# Editing a minibinder against the Vsr endonuclease

The target is the DNA mismatch endonuclease Vsr from *Acidisoma cellulosilyticum*, possibly a single domain of the protein.

Target sequence: MAAIRTGNTKPELAVRRALHARGFRYRLHVKALPGTPDLVMPGRRVAVFVHGCFWHGCLKCDRGIRRPKENAEFWAKKLTQNQARDSRNVVDLQALGWRVVTFWECDTRSKEKLESAIDGLQTFVRV

The site spans a strand (R99 to W104), neighbouring helical surfaces (D86 to Q94 and E115 to R126), and a loop carrying L59 and K60. The binder is a helical protein of 92 residues.

Starting design: MSLRELRRRVSGVLNLLHNELIRFSPNPRGMRRFVREFERRLSSARSRRELAKVLEDEADAVDLYIEQAKGLPRAVPRRYRRAIRARIREVR

The two are predicted to dock like this:
Amino acid sequence: MAAIRTGNTKPELAVRRALHARGFRYRLHVKALPGTPDLVMPGRRVAVFVHGCFWHGCLKCDRGIRRPKENAEFWAKKLTQNQARDSRNVVDLQALGWRVVTFWECDTRSKEKLESAIDGLQTFVRV
Amino acid sequence: MSLRELRRRVSGVLNLLHNELIRFSPNPRGMRRFVREFERRLSSARSRRELAKVLEDEADAVDLYIEQAKGLPRAVPRRYRRAIRARIREVR
């Protein structure tokens, strides 16, 4: 297994840089909130997750769709656990009055896709 | 706003909702193909009129899905429809 990640993945850094360039103000890795969102905008009560497509099962791209043949039962169980945790975190955040936005790794793979994803966020939060 | 910028914004807003739309569909593989076709049509639109047509067709398809989704949660497709209609207003 890879070393435990505590945040600051390449997709997360790409999203943060793009948000910063547009003048968004945010806080990082607020542990007091369910799921420790990758970033939050407290003034707008928006929590943002940036999901790895393989680990969280993106349904839009091949990296999320294709599953390992080796140890298939292990990986399927791990995915189910991750997805259940993701769903619980969203529900808990919404119950606390937060809006939740999820970006996927595949949304950050090109500058055009990243700019599109941030346009989408900006529209929802009305900066 | 240029057509390129408008397409990018429309795509960005709706893309935020596609994973949930597919996940909670009664036919996720079919919904994934539908979403991919929508994205292809969106990227190929060469005018505001063509973009509006793509969005209107998407709204009609989602309306049919909501009507046919017996016993399934409808909050996700309804939220998606609201986002589509807001984009149609922007494009017009």

All structures and binding effects here are computed, and confirming them would take experiments. Each variant is made from, and compared with, the baseline, meaning the best design so far. Edits always refer to binder positions.

## 1. L16I+E20V+R23Q+R32V

Predicted affinity rises, and this variant becomes the baseline. The binder shifts its pose. I16 keeps the leucine's contacts with target V101 and G120 but exchanges F103 for F124. V32 packs against target L59, replacing an arginine that formed a salt bridge with target D62. Q23 only grazes the target, and position 20 has no lasting contact before or after. Binder N19 gains hydrogen bonds to target K60 and the T102 backbone. The gain cannot be assigned to one edit.

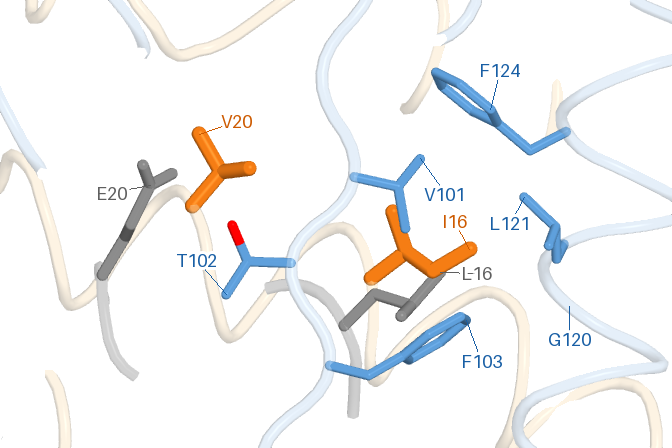
L16I+E20V near target V101, F103, G120 and F124, with old side chains gray, new ones orange and target residues blue. Here and below, any dashes link polar atoms that lie close in one sampled model; the text counts only contacts that most of the models share.

## 2. R8N+P28Y+A75G

Predicted affinity falls sharply, and no reliable pose emerges. In the baseline, R8 lies against target E115 and S116 and forms a salt bridge with D119, which a short, neutral asparagine cannot reproduce. P28 and A75 hardly reach the target, though glycine could destabilize the fourth helix. The baseline stands.

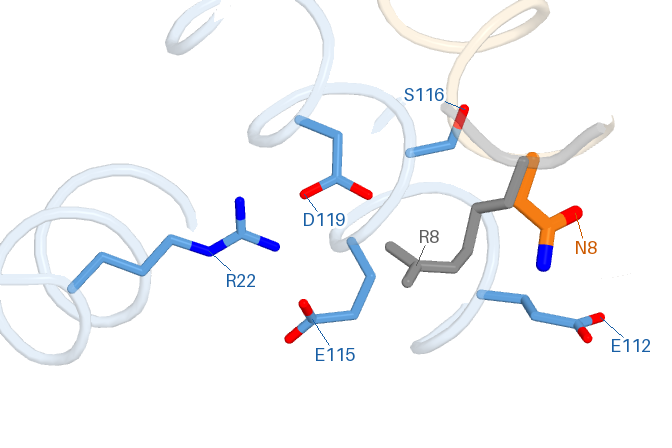
R8N beside target E115, S116 and D119.

## 3. R79Q+R87F

This pair is expected to help and is carried forward. R79 sat against target R99, positive charge beside positive charge, whereas Q79 hydrogen-bonds to target Q94. F87 packs against target T123, which the arginine only brushed. Binder A83 and A86 also gain contact with target F124 and V127, respectively. Relieved repulsion and closer packing along the fourth helix plausibly both contribute.

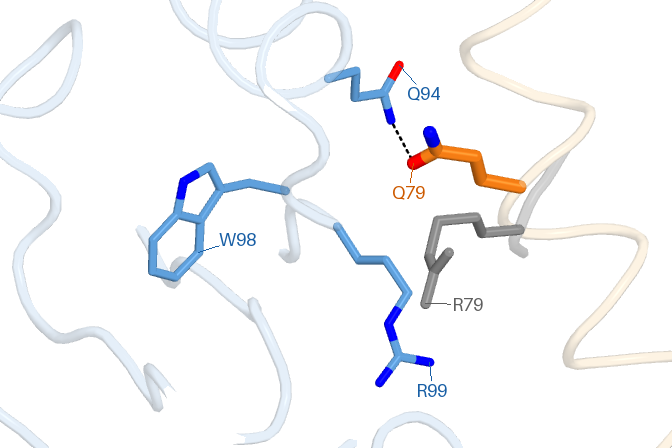
R79Q among target Q94, W98 and R99.

## 4. N15D+A75R+A86L+E90T

The variant is expected to be a much weaker binder and is dropped. N15 hydrogen-bonded to target K60 and D107; aspartate loses those bonds and puts a negative charge beside D107. Binder N19 also loses its hold on target D107 and W104, and T90 gives up the salt bridge to target R126. L86 keeps its contact with target V127, while R75 remains peripheral. The disrupted polar contacts are a likely cause.

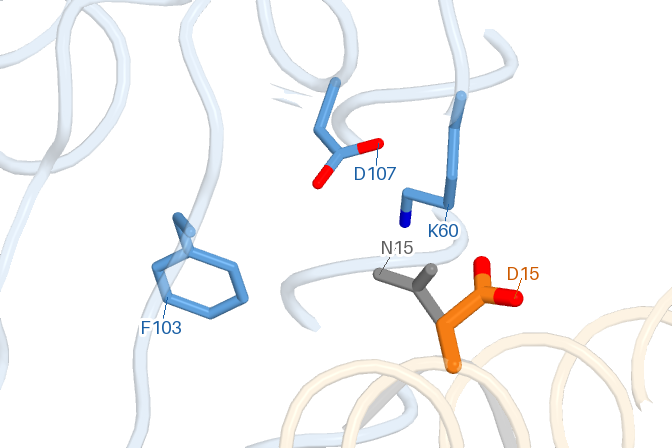
N15D near target K60, F103 and D107.

## 5. N19G+Q23E+P28F

Predicted affinity decreases greatly, with no dependable placement of the binder, so the baseline is kept. Glycine removes the N19 side chain, which bonded to target K60, D107 and the T102 backbone and rested on W104. E23 would also bring a negative charge near target D86. Either could matter, and the effect of replacing the marginal P28 is unresolved.

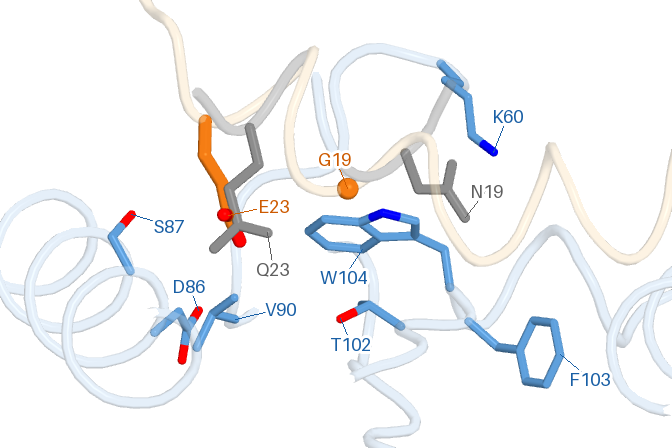
Q23E+N19G with target K60, D86, T102 and W104.

## 6. I16Y+E90V

These edits are expected to hurt badly and are discarded; the complex cannot be modelled with confidence. I16 sits among target V101, G120 and F124, a nonpolar patch that may not accommodate tyrosine's ring and hydroxyl. Valine at 90 cannot form the salt bridge with target R126.

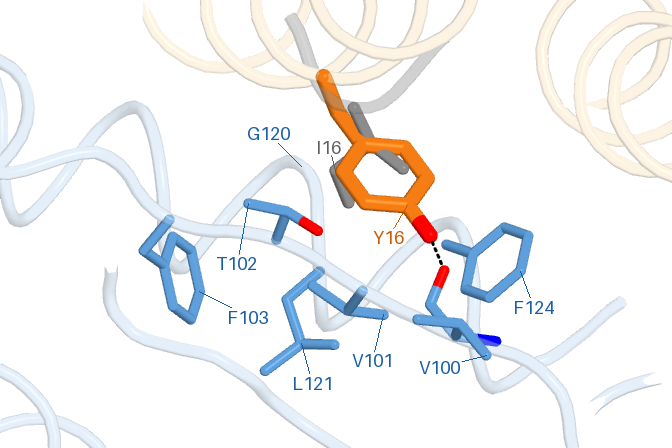
I16Y amid target V101, G120 and F124.

## 7. I16L+F87I+E90Q

Predicted affinity falls, leaving the baseline in place. L16 still fits the nonpolar patch, touching target F103 and L121 but no longer F124. I87 loses the packing on target T123, Q90 loses the salt bridge to target R126, and binder R9 no longer bonds to T123. Losses at this end of the site may matter more than the leucine.

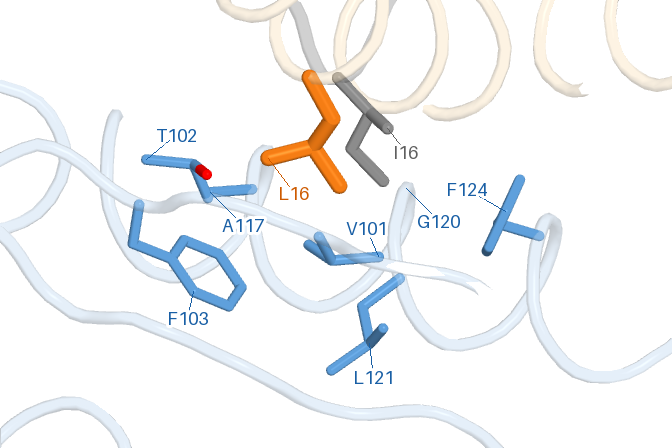
I16L with target V101, F103, G120, L121 and F124.

## 8. R9K+F87V

Predicted affinity is essentially unchanged, and the edits are not kept. K9 loses the arginine's contacts with target D119 and T123 while staying near the like-charged R126. V87 scarcely reaches target T123. Neither R9 nor F87 therefore appears essential, although new packing of binder I16 on target L121 may compensate.

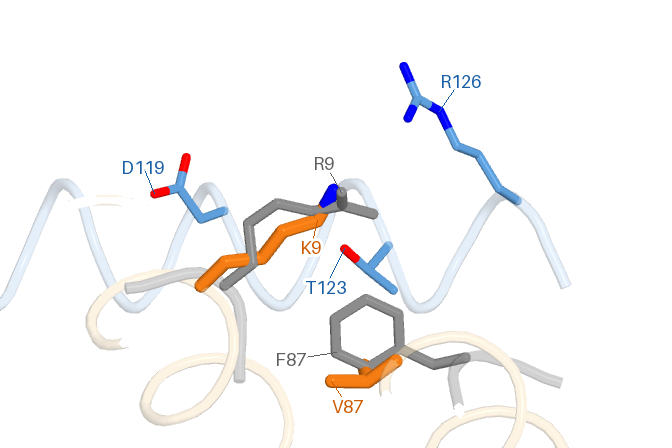
R9K+F87V facing target D119, T123 and R126.

## 9. G12A+N15M+Q23M+Q79R

A far weaker binder is expected, with no credible pose, and the variant is set aside. The G12 backbone hydrogen-bonds to target S116, a close approach that even a methyl group might obstruct. M15 cannot replace the asparagine's bonds to target K60 and D107, and R79 restores a positive charge near target R99. Q23 had only light contacts to lose. These effects cannot be separated.

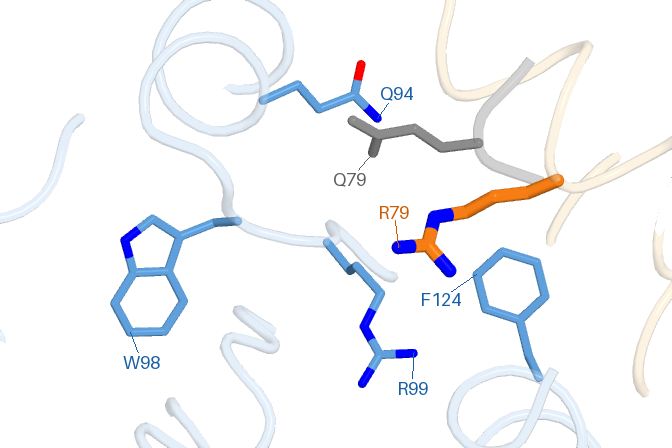
Q79R near target Q94, W98 and R99.

## 10. I16L+R36K+Y80L+E90D

Predicted affinity decreases steeply, so the baseline holds. Y80 hydrogen-bonded to the target V100 backbone and packed on V100 and F124; leucine has no hydroxyl and just skims F124. L16 loses target V101, K36 loses the bond to the target K60 backbone, and the shorter D90 no longer pairs with target R126. Chemically similar replacements can thus miss contacts that depend on reach and shape.

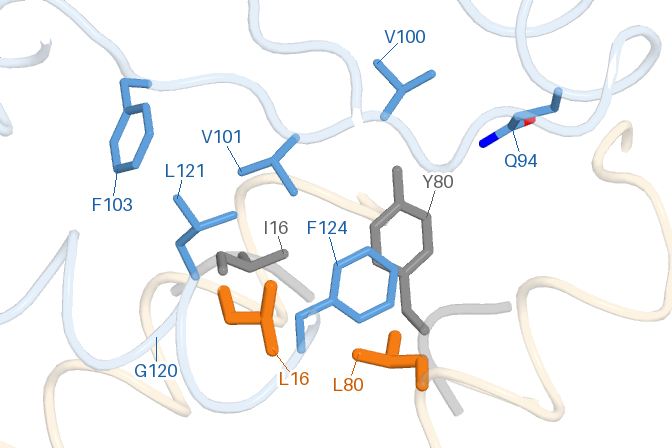
I16L+Y80L with target V100, V101, G120 and F124.

## 11. R8A+F24H

Predicted affinity falls a long way, the pose becomes uncertain, and neither edit is retained. Alanine removes the salt bridge to target D119 and the long side chain lying against E115 and S116. F24 covered target S87, V90 and V91, a largely nonpolar surface that probably suits histidine less well. Either loss could be responsible.

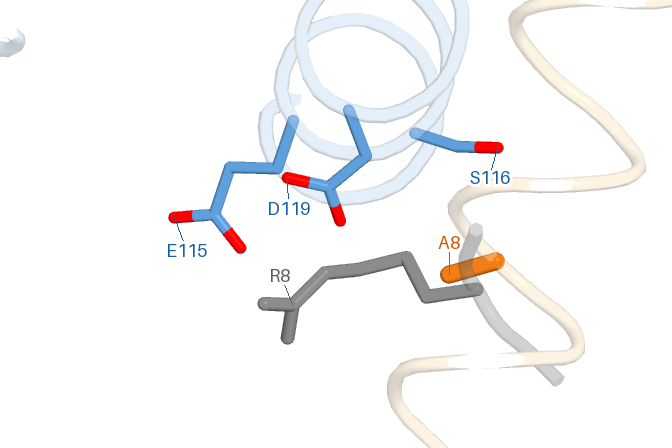
R8A beside target E115, S116 and D119.

## 12. V13Y+E90Q

This variant is expected to be a weaker binder and is not adopted. Y13 extends the valine's contact with target T123 to G120 and F124. However, Q90 loses the salt bridge to target R126, binder R9 loses its bond to target T123, and binder V76 and Q79 loosen their hold on target Q94. The added packing apparently does not offset these losses.

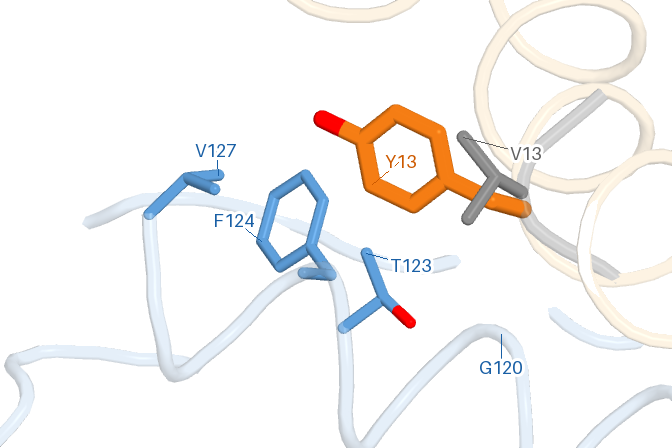
V13Y against target G120, T123 and F124.

## 13. R9T+L17H+V35A

Predicted affinity increases, making this the new baseline. T9 keeps the contact with target D119 and gives up a hydrogen bond to T123, but it removes the positive charge near target R126, which lysine had preserved. That relief may explain the gain, although positions 17 and 35, with no stable target contact before or after, could act indirectly. Binder I16 adds packing on target F103, while binder Q23 and Q79 bond to the backbones of target D86 and V100, respectively.

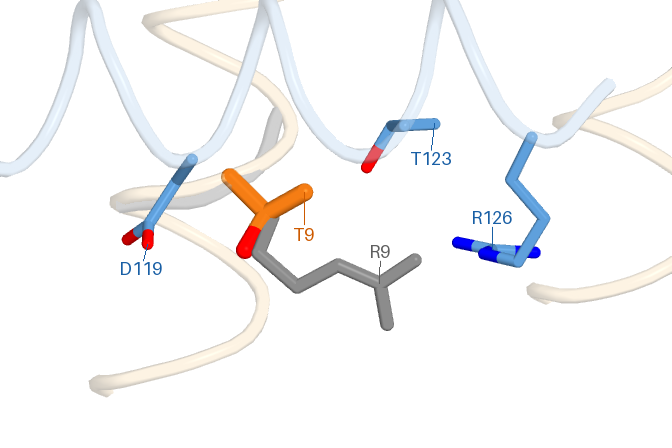
R9T near target D119, T123 and R126.

## 14. R36Q+Q68E

The edits are expected to make little difference, and the baseline stays. Q36 loses the arginine's hydrogen bond to the target K60 backbone, suggesting that this bond is dispensable. Position 68 makes no persistent target contact with either side chain.

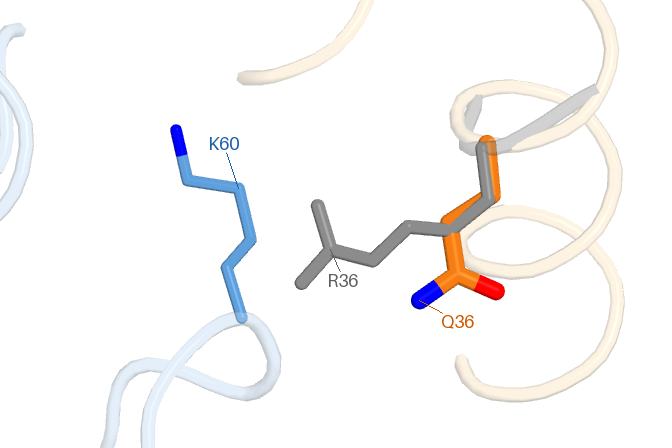
R36Q beside target K60.

## 15. S11R+D63G

Predicted affinity holds roughly steady, and the variant is not carried forward. R11 trades the serine's hydrogen bond to target S116 for glancing contact with E112 and S116, and binder Q79 loses its bond to the target V100 backbone. Position 63 does not engage the target. The S11 bond seems to contribute little.

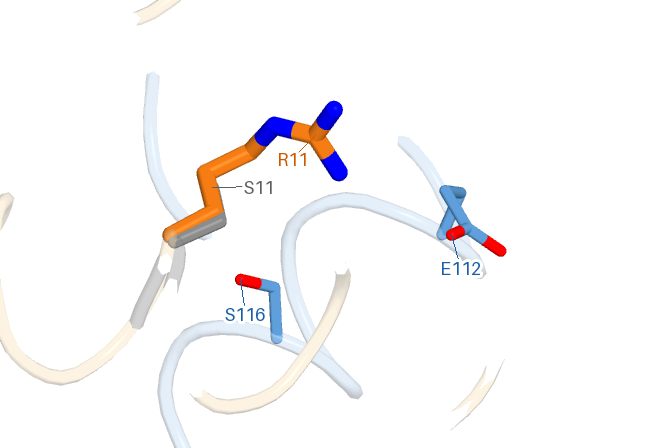
S11R near target E112 and S116.

## 16. I22P+D60R+V76I+Q79R

This combination is expected to hurt severely and is rejected. P22 loses the isoleucine's packing on target L59 and K60, and proline may distort the first helix. R79 again sits beside target R99 and forfeits the glutamine's bonds to target Q94 and the W98 and V100 backbones. I76 still packs on target Q94 but loses a backbone hydrogen bond. Binder position 60 remains out of contact.

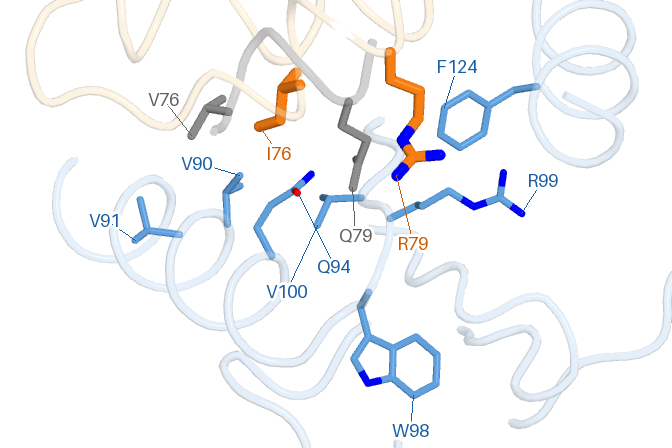
Q79R+V76I with target Q94, W98, R99 and V100.

## The best design and what the target favors

Variant 13 is the best overall, with a confidently modelled interface and much higher predicted affinity than the start. It carries R9T+L16I+L17H+E20V+R23Q+R32V+V35A+R79Q+R87F.

Final design: MSLRELRRTVSGVLNIHHNVLIQFSPNPRGMVRFAREFERRLSSARSRRELAKVLEDEADAVDLYIEQAKGLPRAVPRQYRRAIRAFIREVR

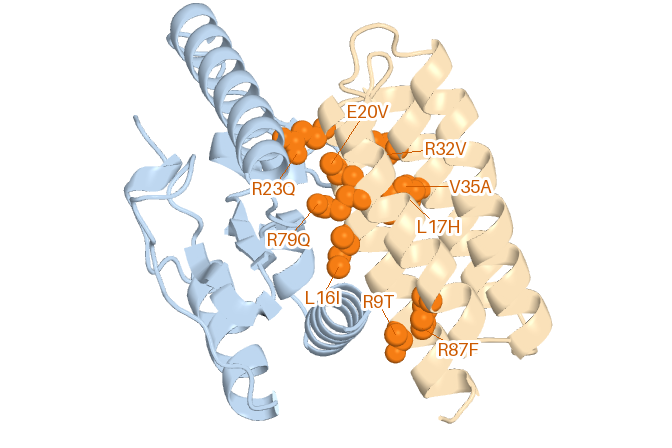
The final complex, with the target pale blue, the binder pale orange and side chains that differ from the start as orange spheres.

Because edits always came in groups, preferences at single positions are inferences. On the binder's first helix, the predictions favor arginine at 8 for target D119, glycine at 12 against target S116, and asparagines at 15 and 19 for target K60 and D107. An aliphatic residue at 16, isoleucine in the best design, fills the patch around target V101, F103 and F124. Nonpolar I22 and V32 meet target L59, and F24 covers target V90 and V91.

On the fourth helix, they favor neutral glutamine at 79, tyrosine at 80 for the target V100 backbone, and glutamate at 90 for target R126; every variant replacing E90 has lower predicted affinity. Binder positions 11, 36 and 87 appear more tolerant.

The predictions argue against positive charges facing target R99 or R126, negative charges facing target D107 or D86, a bulky aromatic at binder position 16, and proline or newly introduced glycine in the contact-bearing stretch of the first helix.